Q: An aspartate sits in a loop just ahead of a helix, on the surface of a bacterial response regulatory domain-containing protein. That protein is the target, and the binder is a nanobody, numbered straight along its chain rather than by an antibody scheme.

Target sequence: MEKGYILVAEDDPVLREVYVKKFSIAGYKIHTANNGEETLTAIEQETPDLLLLDINMPVMDGFSVLEKFPKEERTFPIILLTNFGDDKNRARGEELGADDYFIKSQMTMRKLLEMVDDLMKARRYWNK

Starting nanobody: EVQLVESGGGLVQAGGSLRLSCVASGIIFSLDFMAWYRQPPGNERDWVATIFETLTNYADSVKGRFTVSRDNAKNTLYLQMNSLEPEDTATYYCWDWDHGIWGQGTLVTVSS

In silico complex, binder last:
Amino acid sequence: MEKGYILVAEDDPVLREVYVKKFSIAGYKIHTANNGEETLTAIEQETPDLLLLDINMPVMDGFSVLEKFPKEERTFPIILLTNFGDDKNRARGEELGADDYFIKSQMTMRKLLEMVDDLMKARRYWNK
Amino acid sequence: EVQLVESGGGLVQAGGSLRLSCVASGIIFSLDFMAWYRQPPGNERDWVATIFETLTNYADSVKGRFTVSRDNAKNTLYLQMNSLEPEDTATYYCWDWDHGIWGQGTLVTVSS
């Protein structure tokens, strides 16, 4: 398998297209989900190597998805996507076991790619 | 050096319209992936609109009233704001997601 399988849960269709294009060029397999329920379904169909999870989604938000995959019970890291580094949202994400945070208004796509690469490399190392 | 400069802000009455511009200067790869944000007085910056290539999306609070567009020949991003409401009062910023660059902002004040 090339660099691994990333599932992106994001309700903004423009951002989904950005993620698909940027991560595909970087050599990842990408699947997208439009809301929390689709995210759960996609995980059941094929366990991702990493989940990019937007907090603000319709039907079921990102925190509700995160609650269903406690860190000790899942095999993949989760990066939460947020518009701002709200202290409340950050604290809640940490309590629920998020592995990292990407702040859309403060960080570049290059930084997100680096965060994903680092987590994917660490995952492969520990699986050997 | 890459810079983004917003303009077109001002004082307008509720129901009115404004067109904001964000001009890019310096060495820039493209304006393919840009956004508009706004910061109401005393509040955090809120997302307004995103454009990637030809795709656009908007915050629920501005859908149907605001339109983002781009003129690549002029290296300019636009935000057409119609049916303005007092809660649209804010400093408006453009954001380049690939380069991590903010503009300096342009103030929009909507009075009732």

How do the two meet?

A: All structures and binding outcomes here come from computation, not measurement. The aspartate is the target's D12, and the helix after it presents P13, V14, L15, E17, V18, K21 and K22, mainly to the nanobody's CDR1 and CDR2. CDR3 and framework residues cover the target's F84 and K104 to M109. Each mutant is built on, and compared with, the best design so far, called the template.

Q: What does F33Y do in CDR1?

A: It is computed to be about neutral, so the template stays. The binder's F33 rests against the target's L15, V18 and M109, while tyrosine trades M109 for V14. The added hydroxyl finds no hydrogen-bond partner, so the ring seems merely to exchange one nonpolar neighbor for another.

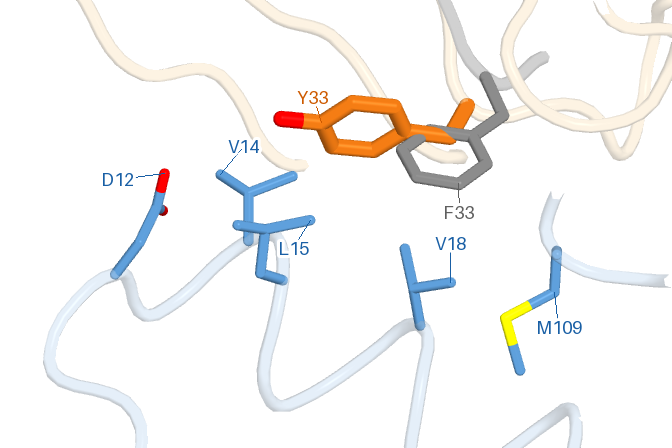
F33Y near the target's V14, L15, V18 and M109, with the old side chain gray, the new one orange and target residues blue. Dashes in these pictures mark polar contacts in a single prediction; only those that persist from model to model count as bonds in the text.

Q: What about T56V and N57W in CDR2, with H99T in CDR3?

A: This mutant is a far poorer predicted binder, with no reliable placement on the target. In the template, T56 and H99 only graze the target, whereas N57 hydrogen-bonds to its D12 and leans on V14. Tryptophan may be too bulky there, but the mutations cannot be judged separately.

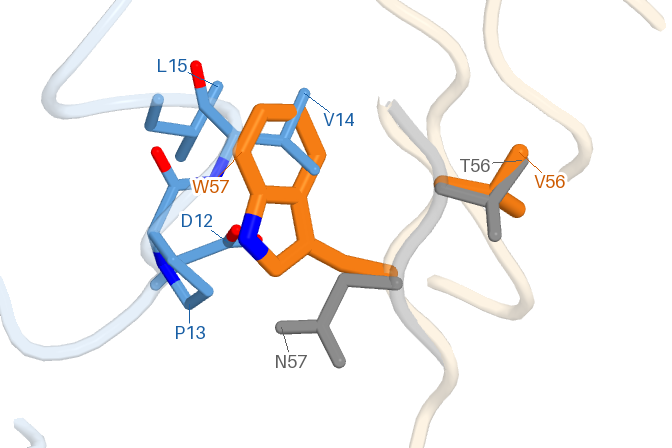
N57W and T56V, overlaid on the template's pose, near the target's D12, P13, V14 and L15.

Q: And N57I alone?

A: It is computed to be strongly unfavorable, and the binding pose again becomes uncertain. Isoleucine puts a branched hydrocarbon where an amide meets the target's D12, which plausibly leaves that carboxylate poorly solvated.

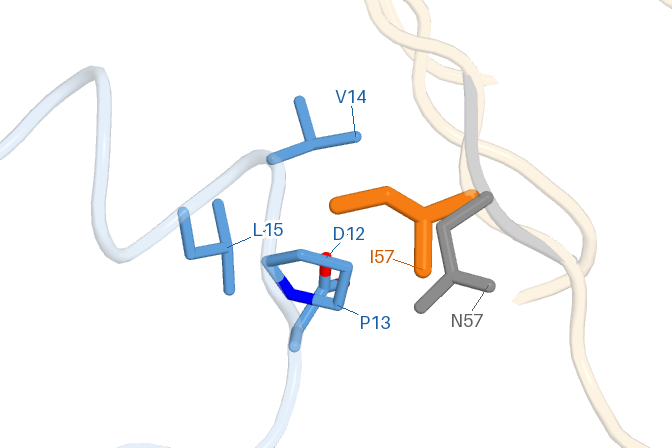
N57I, overlaid on the template's pose, beside the target's D12, P13, V14 and L15.

Q: How does T50N fare in CDR2?

A: It gives a better predicted binder and becomes the template. Threonine only brushes the target's V14, but asparagine sits against it and hydrogen-bonds to D12. The longer polar side chain apparently reaches the carboxylate, which also keeps its bond to the binder's N57. Nearby, the binder's F33 shifts from M109 to V14.

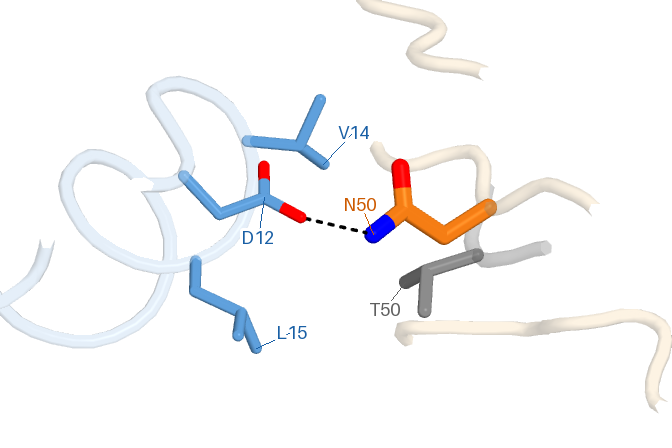
T50N with the target's D12, V14 and L15.

Q: What happens with L55F, also in CDR2?

A: The mutation is computed to be unfavorable. Leucine and phenylalanine both lie against the target's V14 and E17, so the ring gains no new partner. The contacts do not explain the decline.

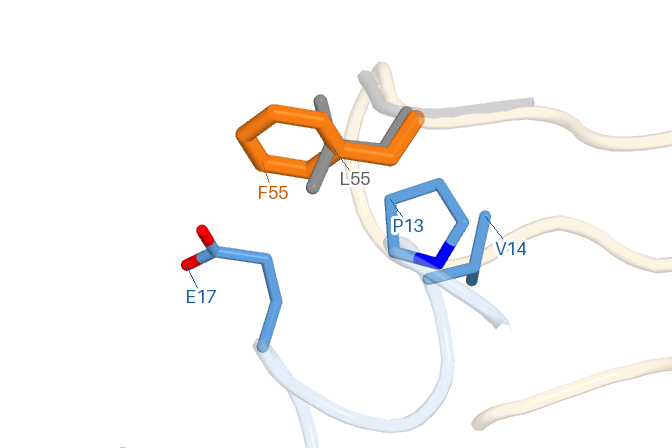
L55F beside the target's P13, V14 and E17.

Q: Suppose L55F comes with F33T and N57H?

A: The result is a poorer predicted binder, so the template is unchanged. Threonine at 33 keeps the target's V18 but gives up V14 and L15. Histidine at 57 keeps the hydrogen bond to D12 and settles against P13 and V14, while F55 has the same neighbors as leucine. Since L55F is unfavorable alone, the other mutations need not be at fault.

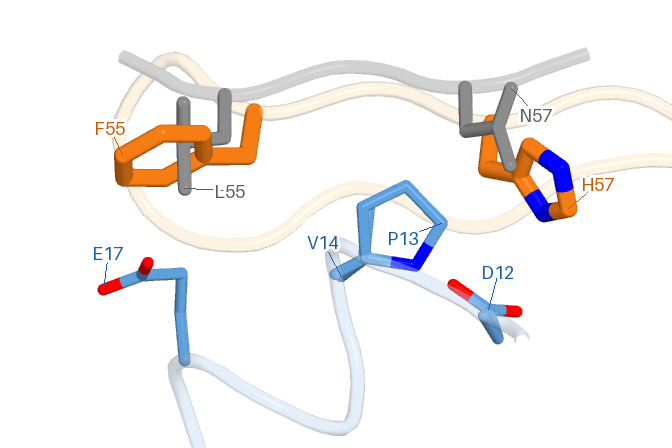
N57H and L55F with the target's D12, P13, V14 and E17.

Q: What of F33T with F52W in CDR2 and W97Y in CDR3?

A: Together they are computed to be favorable, and all three enter the template. T33 again touches only the target's V18, and W52 lays a broader ring over the same E17, V18 and K21 as phenylalanine.

Y97 keeps the target's L15, K104 and M109 but lets go of Y19, F102 and T108. Hydrogen bonds to the backbone of K104 and M107 give way to a backbone-to-backbone bond with M109. In the binder's framework, Y37 gains a hydrogen bond to the target's N83 and contact with S105. The smaller residues at 33 and 97 may let the nanobody seat differently, though no single mutation can be credited.

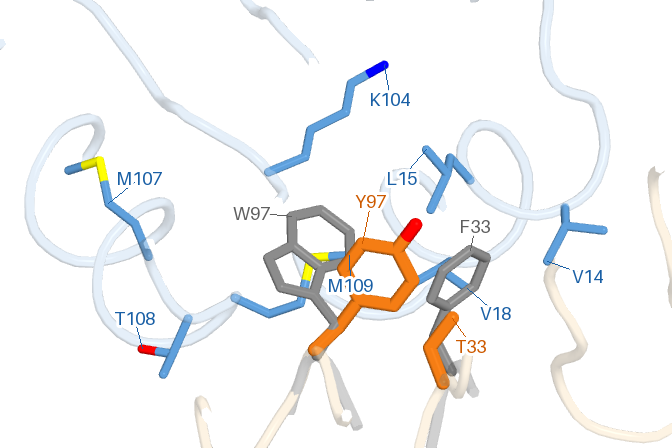
W97Y and F33T among the target's V14, L15, V18, K104, M107, T108 and M109.

Q: How do I51L and L55F do alongside W95Q in CDR3?

A: They make a much poorer predicted binder, whose position on the target is unresolved. The template's I51 hardly meets the target, but its W95 lies along the target's K104, S105 and Q106 and hydrogen-bonds to the K104 backbone. Glutamine lacks that broad, flat surface, which may add to the cost of L55F.

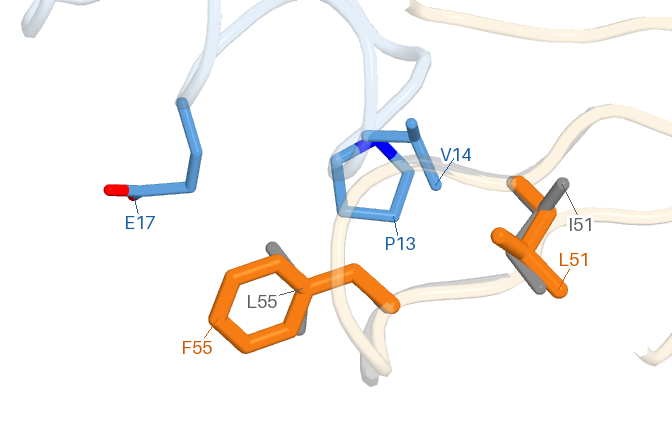
L55F and I51L, overlaid on the template's pose, near the target's P13, V14 and E17.

Q: And N50I, W52Y and W95S together?

A: The combination is computed to be highly unfavorable. Isoleucine at 50 touches the target's V14 and L15 but cannot hydrogen-bond to D12. Serine at 95 loses the bond to the K104 backbone and scarcely reaches S105, and the binder's Y37 loses its bond to N83. Y52 keeps tryptophan's neighbors, so positions 50 and 95 are the likelier causes.

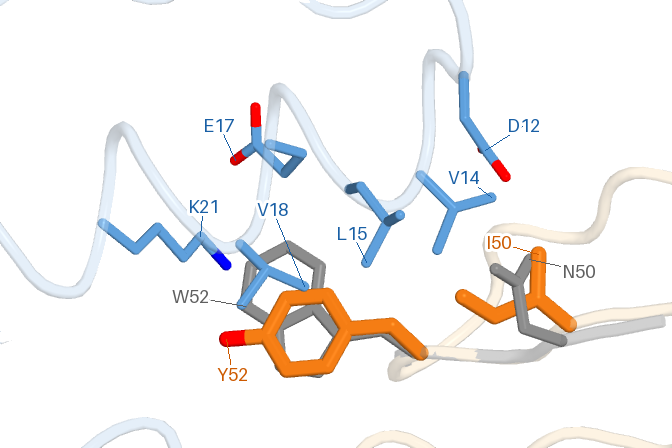
W52Y and N50I with the target's D12, V14, L15, E17, V18 and K21.

Q: What does N57H do by itself?

A: This mutant is a better predicted binder and takes over as the template. Histidine stays against the target's D12 and P13, yet asparagine's hydrogen bond to D12 disappears, so the contacts do not account for the gain. Perhaps a compact polar ring fits this spot well while the binder's N50 still bonds to the carboxylate.

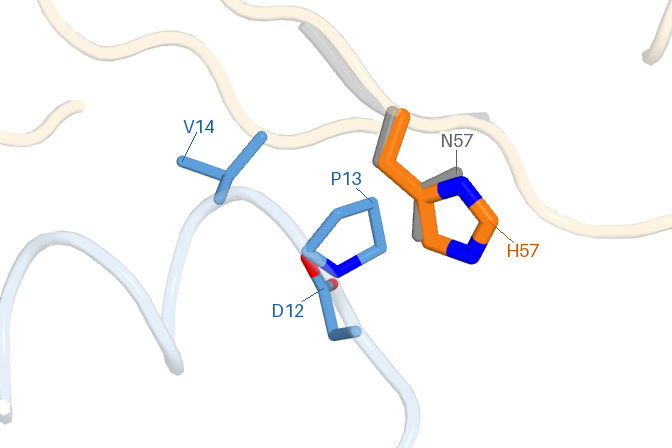
N57H next to the target's D12, P13 and V14.

Q: What follows from T56L, H57W and Y97S?

A: A far poorer predicted binder results, without a dependable pose. The template's T56 is peripheral, but its Y97 fits against the target's L15, K104 and M109. Serine could keep a backbone bond but cannot fill that space, and tryptophan may crowd D12 and P13. Either could be responsible.

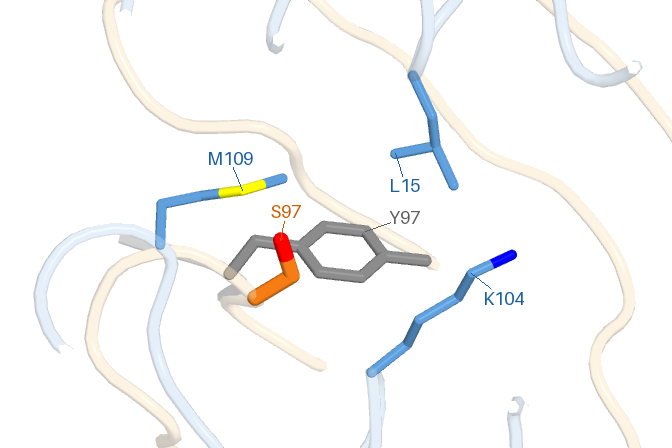
Y97S, overlaid on the template's pose, with the target's L15, K104 and M109.

Q: How about N50Y?

A: It is computed to be strongly unfavorable. Tyrosine presses against the target's D12, V14 and L15 but loses asparagine's hydrogen bond to D12. The binder's H57 picks up a bond to D12, while its T33 comes off V18. Position 50 seems to need a small polar group more than extra surface.

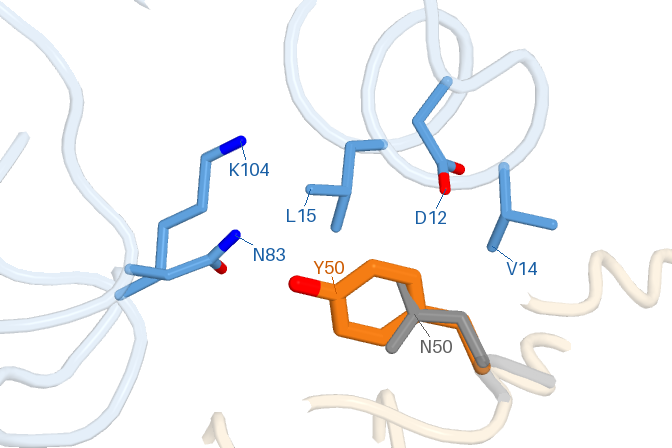
N50Y amid the target's D12, V14, L15, N83 and K104.

Q: What about I51K, L55P and W95I?

A: These give a much poorer predicted binder that cannot be placed with confidence. Isoleucine at 95 lacks the ring NH that tryptophan can offer the target's K104 backbone. Proline replaces a leucine resting on the target's E17 and may distort CDR2, while lysine puts a charge at a position that probably faces into the nanobody. Their shares are unknown.

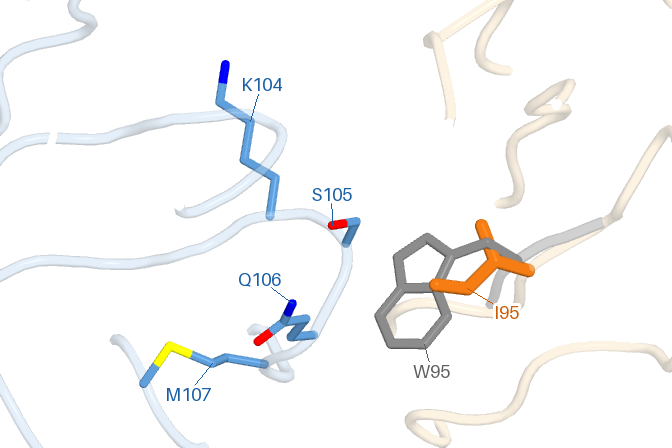
W95I, overlaid on the template's pose, beside the target's K104, S105, Q106 and M107.

Q: And T56I, H57Y and Y97E?

A: This set is computed to be very unfavorable, and no convincing complex emerges. Glutamate at 97 would bring a charge to the target's nonpolar L15 and M109, and the nearby K104 evidently does not rescue the mutant. Tyrosine may also be too long for histidine's place by D12 and P13, but neither effect is isolated.

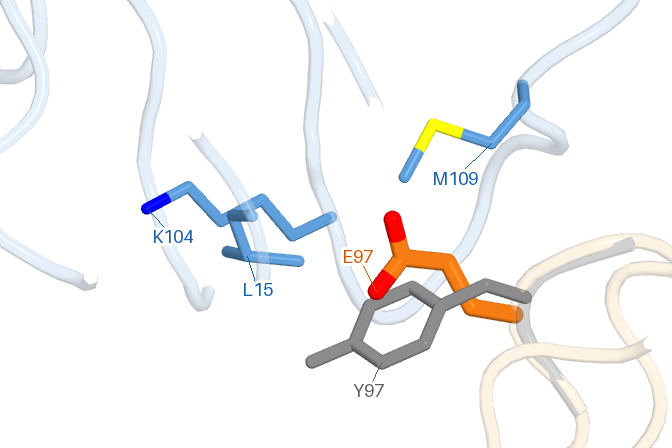
Y97E, overlaid on the template's pose, near the target's L15, K104 and M109.

Q: What does G100L do in CDR3?

A: The mutant is a far poorer predicted binder, and its pose is uncertain. Glycine only skims the target's T108, so lost contacts are no explanation. CDR3 may need a backbone turn that suits glycine, or there may be no room for a side chain.

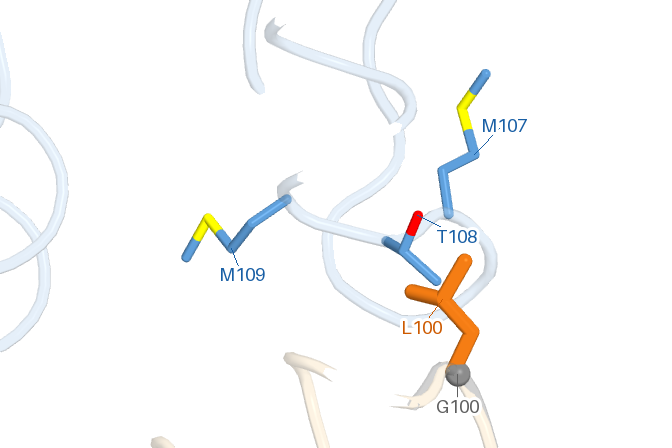
G100L, overlaid on the template's pose, by the target's M107, T108 and M109.

Q: How does W95L fare?

A: It is computed to be unfavorable. Leucine keeps contact with the target's S105 but loses Q106 and the hydrogen bond to the K104 backbone. The binder's Y37 also parts from N83 and S105, and its Y97 from L15. Tryptophan thus seems to support its neighbors as well as gripping the target loop.

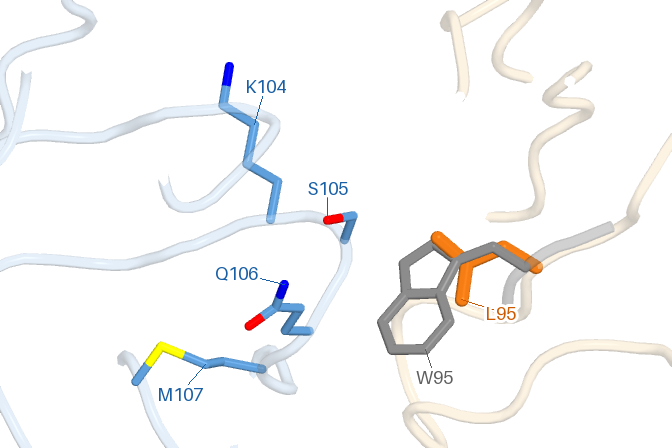
W95L with the target's K104, S105, Q106 and M107.

Q: Which design comes out best overall?

A: The template carrying F33T, T50N, F52W, N57H and W97Y. It is a far better predicted binder than the starting nanobody, and its interface is modelled with confidence.

Final nanobody: EVQLVESGGGLVQAGGSLRLSCVASGIIFSLDTMAWYRQPPGNERDWVANIWETLTHYADSVKGRFTVSRDNAKNTLYLQMNSLEPEDTATYYCWDYDHGIWGQGTLVTVSS

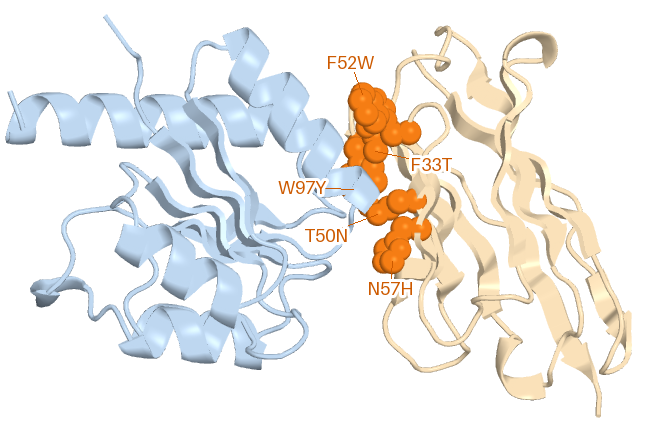
The whole final complex, with the target pale blue, the binder pale orange and side chains that differ from the start as orange spheres.

Q: What does this target want from a binder?

A: Around the target's D12, the predictions favor modestly sized polar side chains: asparagine at binder position 50 to donate a hydrogen bond, and histidine at 57 against D12 and P13. Along the target helix, they favor an aromatic ring at 52 over E17, V18 and K21, with leucine at 55, while threonine suffices at 33. The binder's E53 and D98 form salt bridges to the target's K21 and K22, though neither is varied.

At the target's K104 to M109, the predictions favor tryptophan at 95, which combines a broad face with a backbone hydrogen bond, and an aromatic at 97 that also reaches L15. The framework's Y37, R45 and W102 complete the interface at the target's N83, F84 and S105.

The predictions disfavor tyrosine at 50, isoleucine at 57, phenylalanine at 55, and leucine at 95 or in place of G100. Larger aromatics at 57 and small or charged residues at 97 also look risky, although that evidence comes only from combined mutations.